Client: The target is a phage head closure protein from Fusobacterium.

Target sequence: MNLISKMNNRIEIWRNARVDTDLGVTIEPKLLKKVWADVIPQQSGNVTNEAGNTISNTTKFRIKIRKTDIKADDFLLIAGLRYDIEYIIPDFNKNAYLDIAAVLKGE

Starting nanobody, numbered sequentially along the chain: EVQLVESGGGQVETGGSLRLSCQASGSTSSILNMAWFRQRPGKEREFVATINIRSGSATYGSSVKGRFTISRDNAKSTVYLQMNSLKPEDTAVYYCYALLRDGISWGQGTQVTVSS

Computed backbone of the complex, before any changes:
Amino acid sequence: MNLISKMNNRIEIWRNARVDTDLGVTIEPKLLKKVWADVIPQQSGNVTNEAGNTISNTTKFRIKIRKTDIKADDFLLIAGLRYDIEYIIPDFNKNAYLDIAAVLKGE
Amino acid sequence: EVQLVESGGGQVETGGSLRLSCQASGSTSSILNMAWFRQRPGKEREFVATINIRSGSATYGSSVKGRFTISRDNAKSTVYLQMNSLKPEDTAVYYCYALLRDGISWGQGTQVTVSS
Repeated sequence: MNLISKMNNRIEIWRNARVDTDLGVTIEPKLLKKVWADVIPQQSGNVTNEAGNTISNTTKFRIKIRKTDIKADDFLLIAGLRYDIEYIIPDFNKNAYLDIAAVLKGE
Repeated sequence: EVQLVESGGGQVETGGSLRLSCQASGSTSSILNMAWFRQRPGKEREFVATINIRSGSATYGSSVKGRFTISRDNAKSTVYLQMNSLKPEDTAVYYCYALLRDGISWGQGTQVTVSS
């Protein structure tokens, strides 16, 4: 199976943007783009939601995407949950992809 | 720009311990995470451990979990890798890595050799 056929998850890349207003500066998250990704679970855990229920979620992913303008303080939405970037490395053999480690926000 | 300088590498026998250090200099306030990677002979560079600079939260590669500990000293802009119960397969060049807001930075690497 080649890498393109493994890229079957649609994820979102978000960036906090500085927004100047007449009253001052605010920071607002903005969707940059949606990309296809190979997402590989690395760790799962139980989390407590706001209603007090315990649910099971993947807490850490390895993510491969095509090379794109992504920055270290961007965040990802994966299946509706926010993941923050731990590290980004290029594919050392081919310069077409990025390998990203991401962790569930709050973990 | 951030510069990373590793130290603490060397030769040690199986079962021994080493502590690696990585001191960051330059625009260190832009560092979000620091990490260790290694390149074993004939292999690609691989993840060892990472630490979030603000929270102290750490993540480990499966081959080193339970034996290695990453830690930080933010006042010195330094991270450490405590390596215990070393095995011959831990022989590698160890690279410090910094995740910056606008890019990444790598150190020059330090050699660790674990003899049988």

Consultant: Nothing here is measured; all structures and effects on binding are computed predictions.

Client: What happens with the binder mutations L32R in CDR1 and I104M in CDR3?

Consultant: They are expected to help greatly, and this candidate becomes the incumbent, the design to beat. Arg32 keeps leucine's contact with target Ala72 and adds a salt bridge to neighbouring Asp73. Where Ile104 only grazes the target, the longer, flexible Met104 rests against its Ile89 and Pro90. Binder Tyr97 also gains target Ile89, while binder Thr50 loses target Tyr87. Charge pairing and nonpolar packing may both contribute.

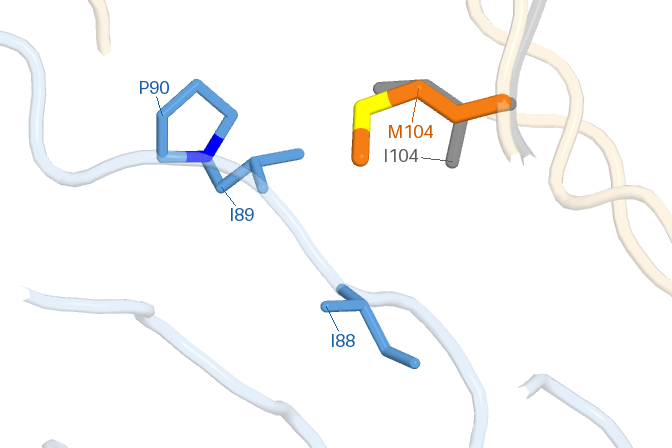
I104M beside target Ile88, Ile89 and Pro90, with the old side chain gray, the new one orange and target residues blue. These views use one predicted model apiece and draw its polar contacts as dashes; the discussion ignores those that don't recur across predictions.

Client: What about T50V and N52R in CDR2?

Consultant: This pair is expected to help, and both join the incumbent. Val50 lies against target Glu86, as the similarly shaped threonine does. Asn52 has no lasting contact, while Arg52 brushes target Asp84 and Val103. Binder Asn33 gains a hydrogen bond to the backbone of target Ile85, a residue that binder Leu99 stops touching. That bond, or positive charge near an acidic strand, could explain the gain.

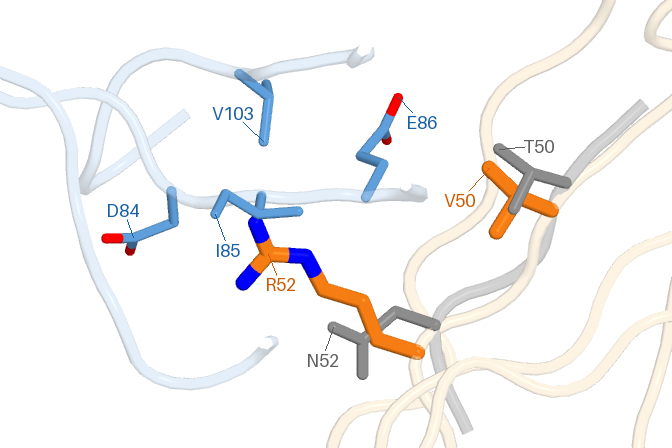
T50V and N52R with target Asp84, Ile85, Glu86 and Val103.

Client: And Y97W with L99Q in CDR3?

Consultant: They are expected to hurt badly, so the incumbent stays. Tyr97 lies against target Tyr87 and Ile89 and hydrogen-bonds to the Ile88 backbone. The bulkier Trp97 meets Ile89 and Pro90 without that bond. Gln99 takes up the bond but lacks leucine's contact with target Ala72. The binder shifts, and its Asn33 loses the bond to target Ile85, suggesting that the new contacts come at the cost of the wider fit.

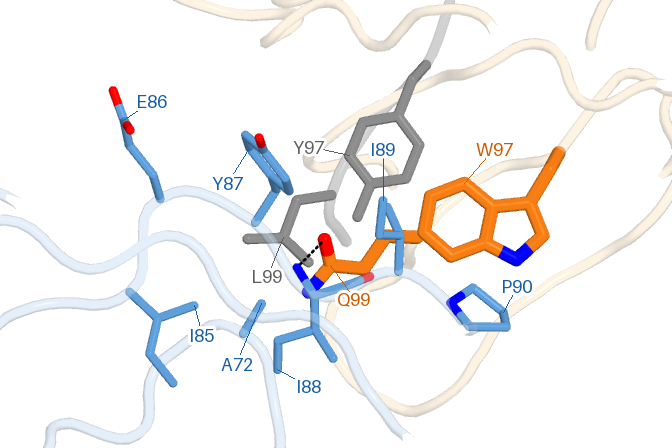
Y97W and L99Q with target Ala72 and Ile85 through Pro90.

Client: How do L99F and M104K fare in CDR3?

Consultant: They are expected to hurt severely, and neither is kept. In the incumbent, Leu99 touches target Ala72 and Ile88, and Met104 covers target Ile89 and Pro90. The candidate cannot be placed reliably, so its contacts are unknown. A rigid ring may crowd the first patch, and a charge may suit the nonpolar second one poorly.

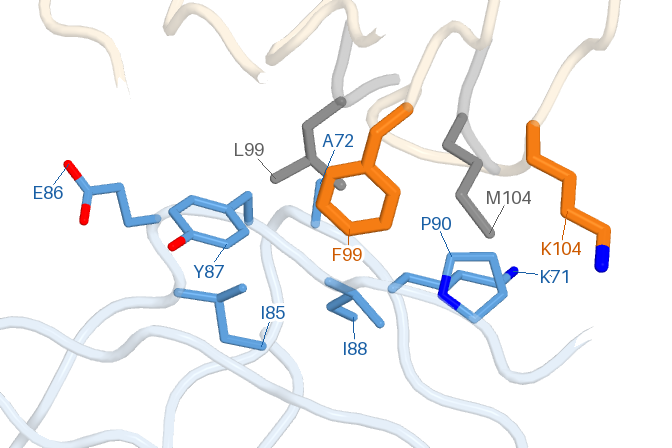
L99F and M104K with target residues including Ala72, Ile88 and Pro90.

Client: What of R32I in CDR1 with Y97F in CDR3?

Consultant: This combination is expected to hurt greatly and is set aside. No dependable binding arrangement emerges. Isoleucine cannot form Arg32's salt bridge with target Asp73, and phenylalanine lacks the hydroxyl that presumably links Tyr97 to the target's Ile88 backbone. Either loss could matter.

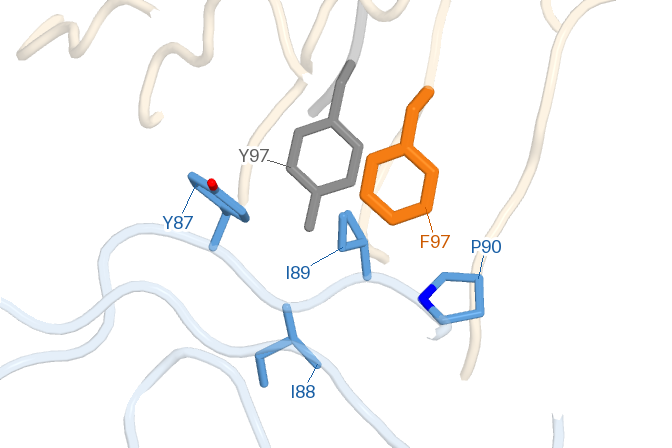
Y97F with target Tyr87, Ile88, Ile89 and Pro90.

Client: Suppose CDR3 takes L100R and R101S?

Consultant: Little difference is expected, and the incumbent stands. Before and after, binder position 100 only skims target Ala72, and position 101 skims the target's Lys71 to Asp73 loop. Binder Asp102 loses its salt bridge with target Lys71, while binder Met104 gains target Ile88. Those changes may be minor or may offset each other.

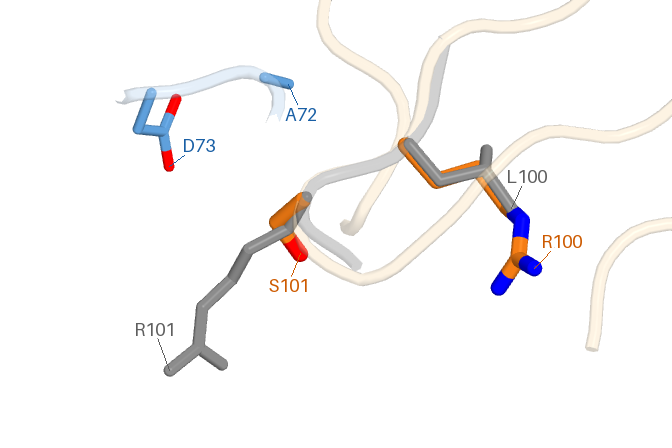
L100R and R101S with target Ala72 and Asp73.

Client: What about Y97L and R101G, also in CDR3?

Consultant: They are expected to hurt a great deal and are dropped. The candidate's position on the target is uncertain. Leucine offers neither Tyr97's ring for target Tyr87 and Ile89 nor its hydroxyl. Arg101 has little contact to lose, although glycine could loosen the binder's loop.

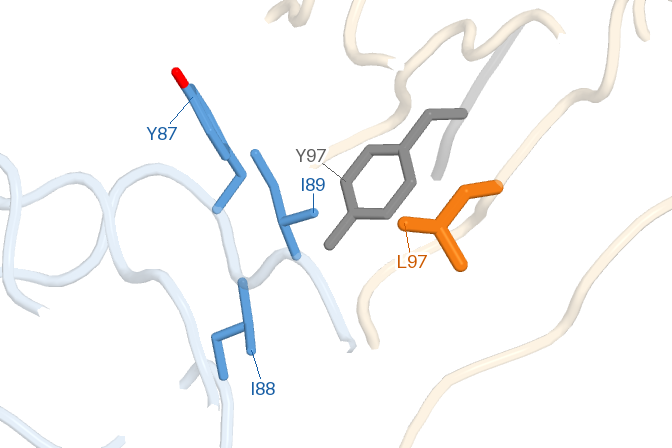
Y97L with target Tyr87, Ile88 and Ile89.

Client: And S57A with A58R in CDR2?

Consultant: These are expected to help, and the candidate becomes the incumbent. Neither original residue holds a stable contact. Ala57 just reaches target Glu107, and Arg58 still has no regular partner, so the contacts do not explain the improvement.

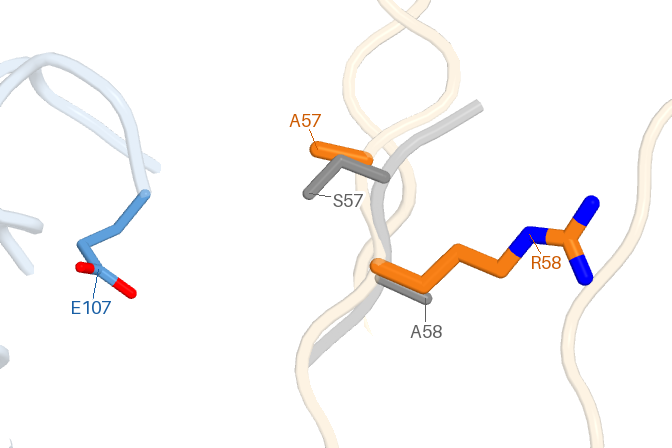
S57A and A58R with target Glu107.

Client: How does a candidate with Y97V and M104W in CDR3 compare?

Consultant: Its mutations are expected to hurt heavily, leaving the incumbent in place. It has no trustworthy docked position. Valine is probably too short to replace Tyr97 along the target's Tyr87 to Ile89 strand, and tryptophan may be too bulky where Met104 fits against target Ile89 and Pro90.

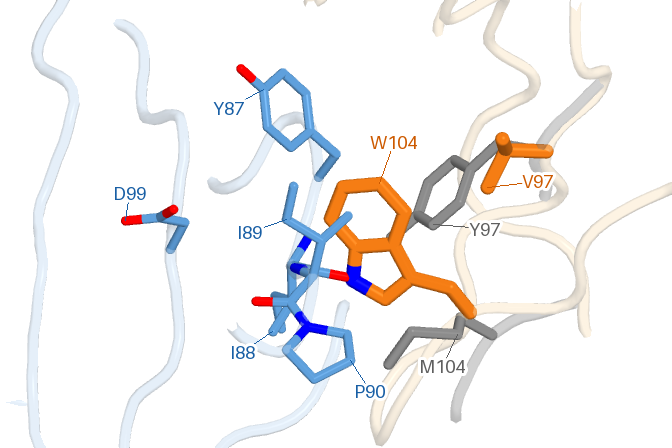
Y97V and M104W overlaid on the earlier design's pose, with target Tyr87 through Pro90 and Asp99.

Client: What do R32Y in CDR1 and R101E in CDR3 do?

Consultant: They are expected to hurt greatly and are not carried forward. Tyr32 still touches target Ala72 and Asp73, but arginine's salt bridge is gone. Glu101 grazes target Lys71 and Ala72, without Arg101's faint contact with Asp73. Removing two positive charges and adding a negative one near that aspartate plausibly explains the result.

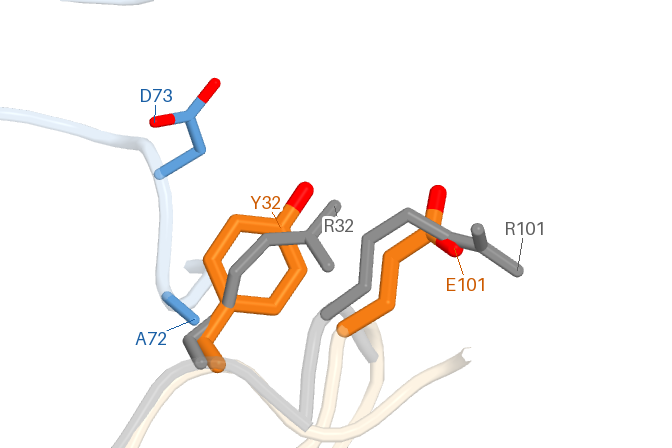
R32Y and R101E with target Ala72 and Asp73.

Client: What about Y97M and L99V in CDR3?

Consultant: The incumbent stays, as these are expected to hurt severely. The modelled complex is too uncertain to show new contacts. Methionine cannot reproduce Tyr97's ring or hydroxyl, and the shorter valine may fail to span target Ala72 and Ile88 as Leu99 does. Being hydrophobic seems insufficient for this pair.

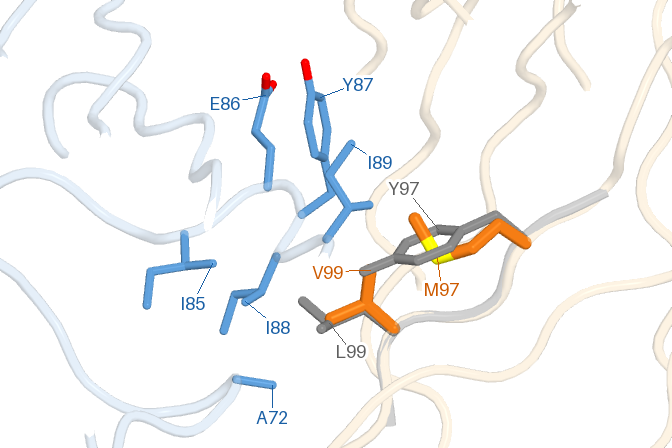
Y97M and L99V overlaid on the earlier design's pose, with target Ala72 and Ile85 through Ile89.

Client: And N33V in CDR1 with Y97R in CDR3?

Consultant: Together they are expected to hurt badly, and both are discarded. In the incumbent, Asn33 hydrogen-bonds to the target backbone at Ile85 and Glu86, and Tyr97 does so at Ile88. With no reliable placement for the candidate, the reasons are inferred: valine's side chain cannot hydrogen-bond, and arginine puts a flexible, charged group where a ring fits.

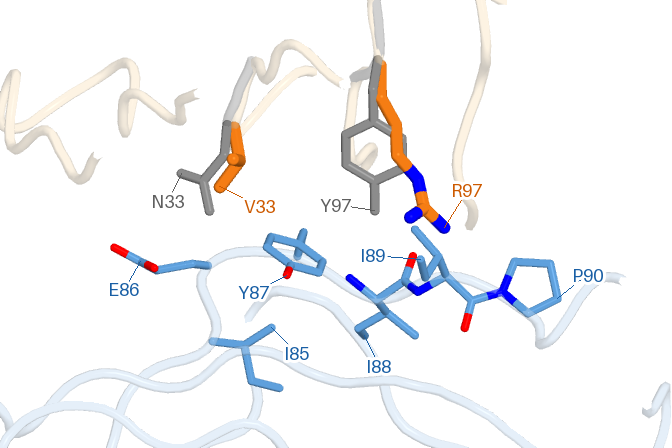
N33V and Y97R overlaid on the earlier design's pose, with target Ile85 through Pro90.

Client: What if T59K in CDR2 accompanies Y97W?

Consultant: That is expected to hurt greatly, so nothing is adopted. How this candidate sits is unresolved. Binder Thr59 hydrogen-bonds to target Lys60 and Glu86, and a lysine there might be too long or be repelled by Lys60. Tryptophan may also disturb the fit that Tyr97 has against the target strand.

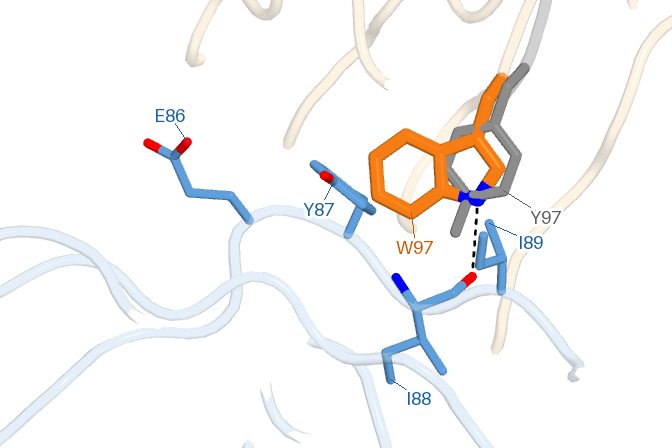
Y97W with target Glu86, Tyr87, Ile88 and Ile89.

Client: And Y97W paired with L99M?

Consultant: This too is expected to hurt severely, and the incumbent holds. No convincing complex emerges, even though methionine keeps the nonpolar character that Leu99 presents to target Ala72 and Ile88. Trp97 fares poorly with three different partner mutations, which casts suspicion on it without isolating it.

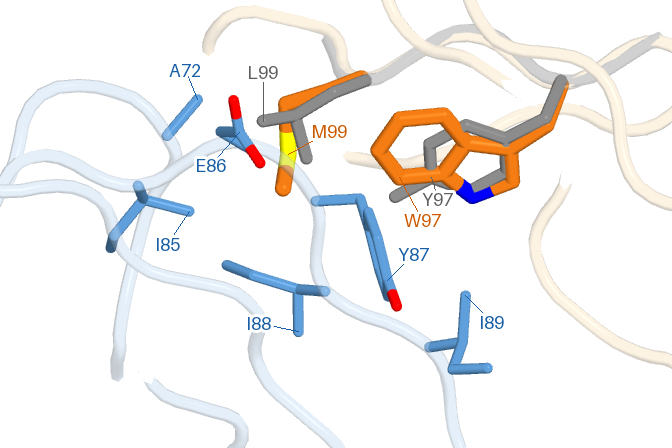
Y97W and L99M overlaid on the earlier design's pose, with target Ala72 and Ile85 through Ile89.

Client: How about R52L in CDR2 with Y97T?

Consultant: They are expected to hurt a great deal and are left out. The new contacts cannot be assigned with confidence. Binder Arg52 only brushes target Asp84, Val103 and Glu107, though leucine removes a charge that may suit those acids. Threonine has a hydroxyl, but probably lacks the reach to stand in for Tyr97.

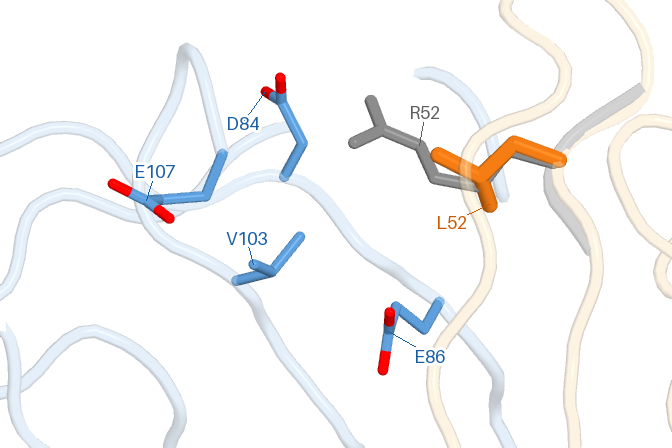
R52L overlaid on the earlier design's pose, with target Asp84, Glu86, Val103 and Glu107.

Client: What happens with L100S and R101N in CDR3?

Consultant: They are expected to hurt heavily, and the incumbent remains. Ser100 skims target Ala72 as leucine does. Asn101 engages more than arginine, hydrogen-bonding to the target's Ala72 and Asp73 backbone and the Asp73 side chain, and binder Leu99 gains target Tyr87. Binder Asp102 loses its salt bridge to target Lys71, but that also happens with L100R and R101S at no apparent cost. The contacts leave this outcome unexplained.

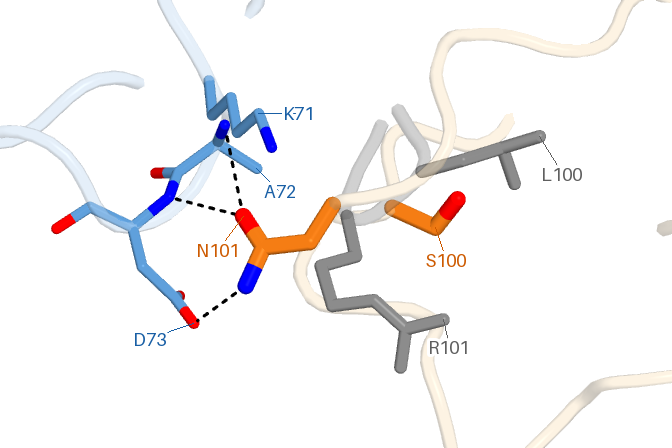
L100S and R101N with target Lys71, Ala72 and Asp73.

Client: And T59A in CDR2 with L100S?

Consultant: This pair is expected to hurt greatly and is not kept. Ala59 loses threonine's hydrogen bonds to target Lys60 and Glu86 and hardly reaches either, while Ser100 still skims target Ala72. Binder Val50, Asp102 and Met104 lose packing against target Glu86, Lys71 and Pro90 respectively, although binder Leu99 gains target Tyr87. The missing bonds are a plausible cause, but Ser100 appears in two poor candidates and may share the blame.

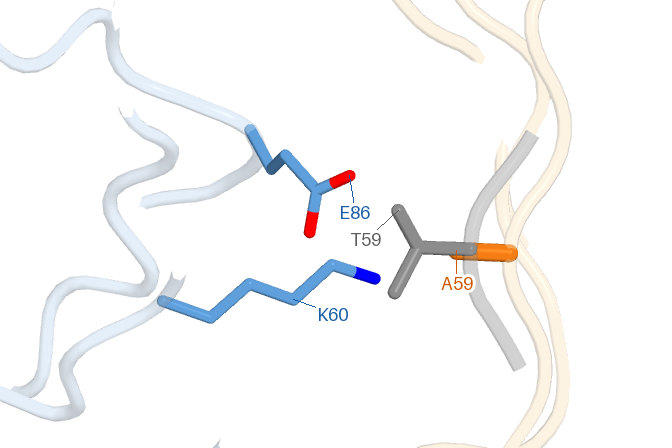
T59A with target Lys60 and Glu86.

Client: Which design comes out best overall?

Consultant: The incumbent carrying L32R, T50V, N52R, S57A, A58R and I104M. Together these are expected to help greatly relative to the start, and the interface is predicted with confidence.

Its sequence: EVQLVESGGGQVETGGSLRLSCQASGSTSSIRNMAWFRQRPGKEREFVAVIRIRSGARTYGSSVKGRFTISRDNAKSTVYLQMNSLKPEDTAVYYCYALLRDGMSWGQGTQVTVSS

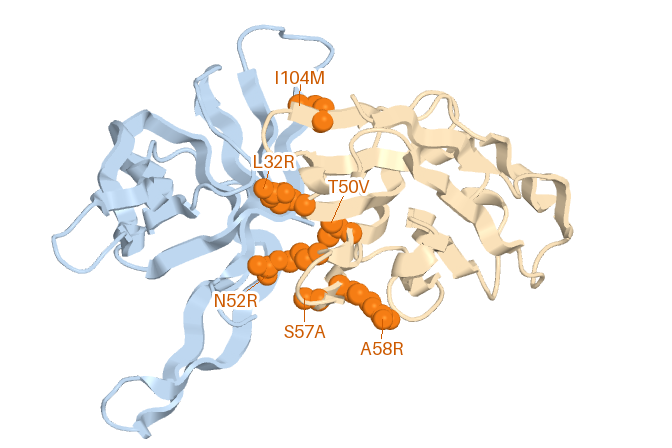
The whole final complex, with the target pale blue, the binder pale orange and side chains that differ from the start as orange spheres.

Client: So what does this target want from a binder?

Consultant: The predictions favor aromatic and nonpolar cover over the target's Tyr87 to Phe92 stretch, combined with hydrogen bonds to its strand backbone. Binder Tyr97 supplies both, and Asn33 adds backbone bonds at target Ile85 and Glu86. Around them, the binder's aliphatic Leu99 and Met104 and its framework Phe37, Arg45, Phe47 and Trp106 provide packing, though no candidate varies those four framework residues.

At the polar patches, they favor a positive side chain at binder position 32 for target Asp73, and a small hydrogen-bonding one such as Thr59 for target Lys60 and Glu86, with binder Val50 alongside. The salt bridge from binder Asp102 to target Lys71 appears more dispensable.

They argue against replacing Tyr97: every candidate that does so fares far worse, though each also carries another mutation. With the same caution, avoid lysine or tryptophan at binder position 104, departures from Leu99 or Thr59, serine at 100, and swapping positive charge for negative near target Asp73. Extra hydrogen bonds alone do not ensure better predicted binding.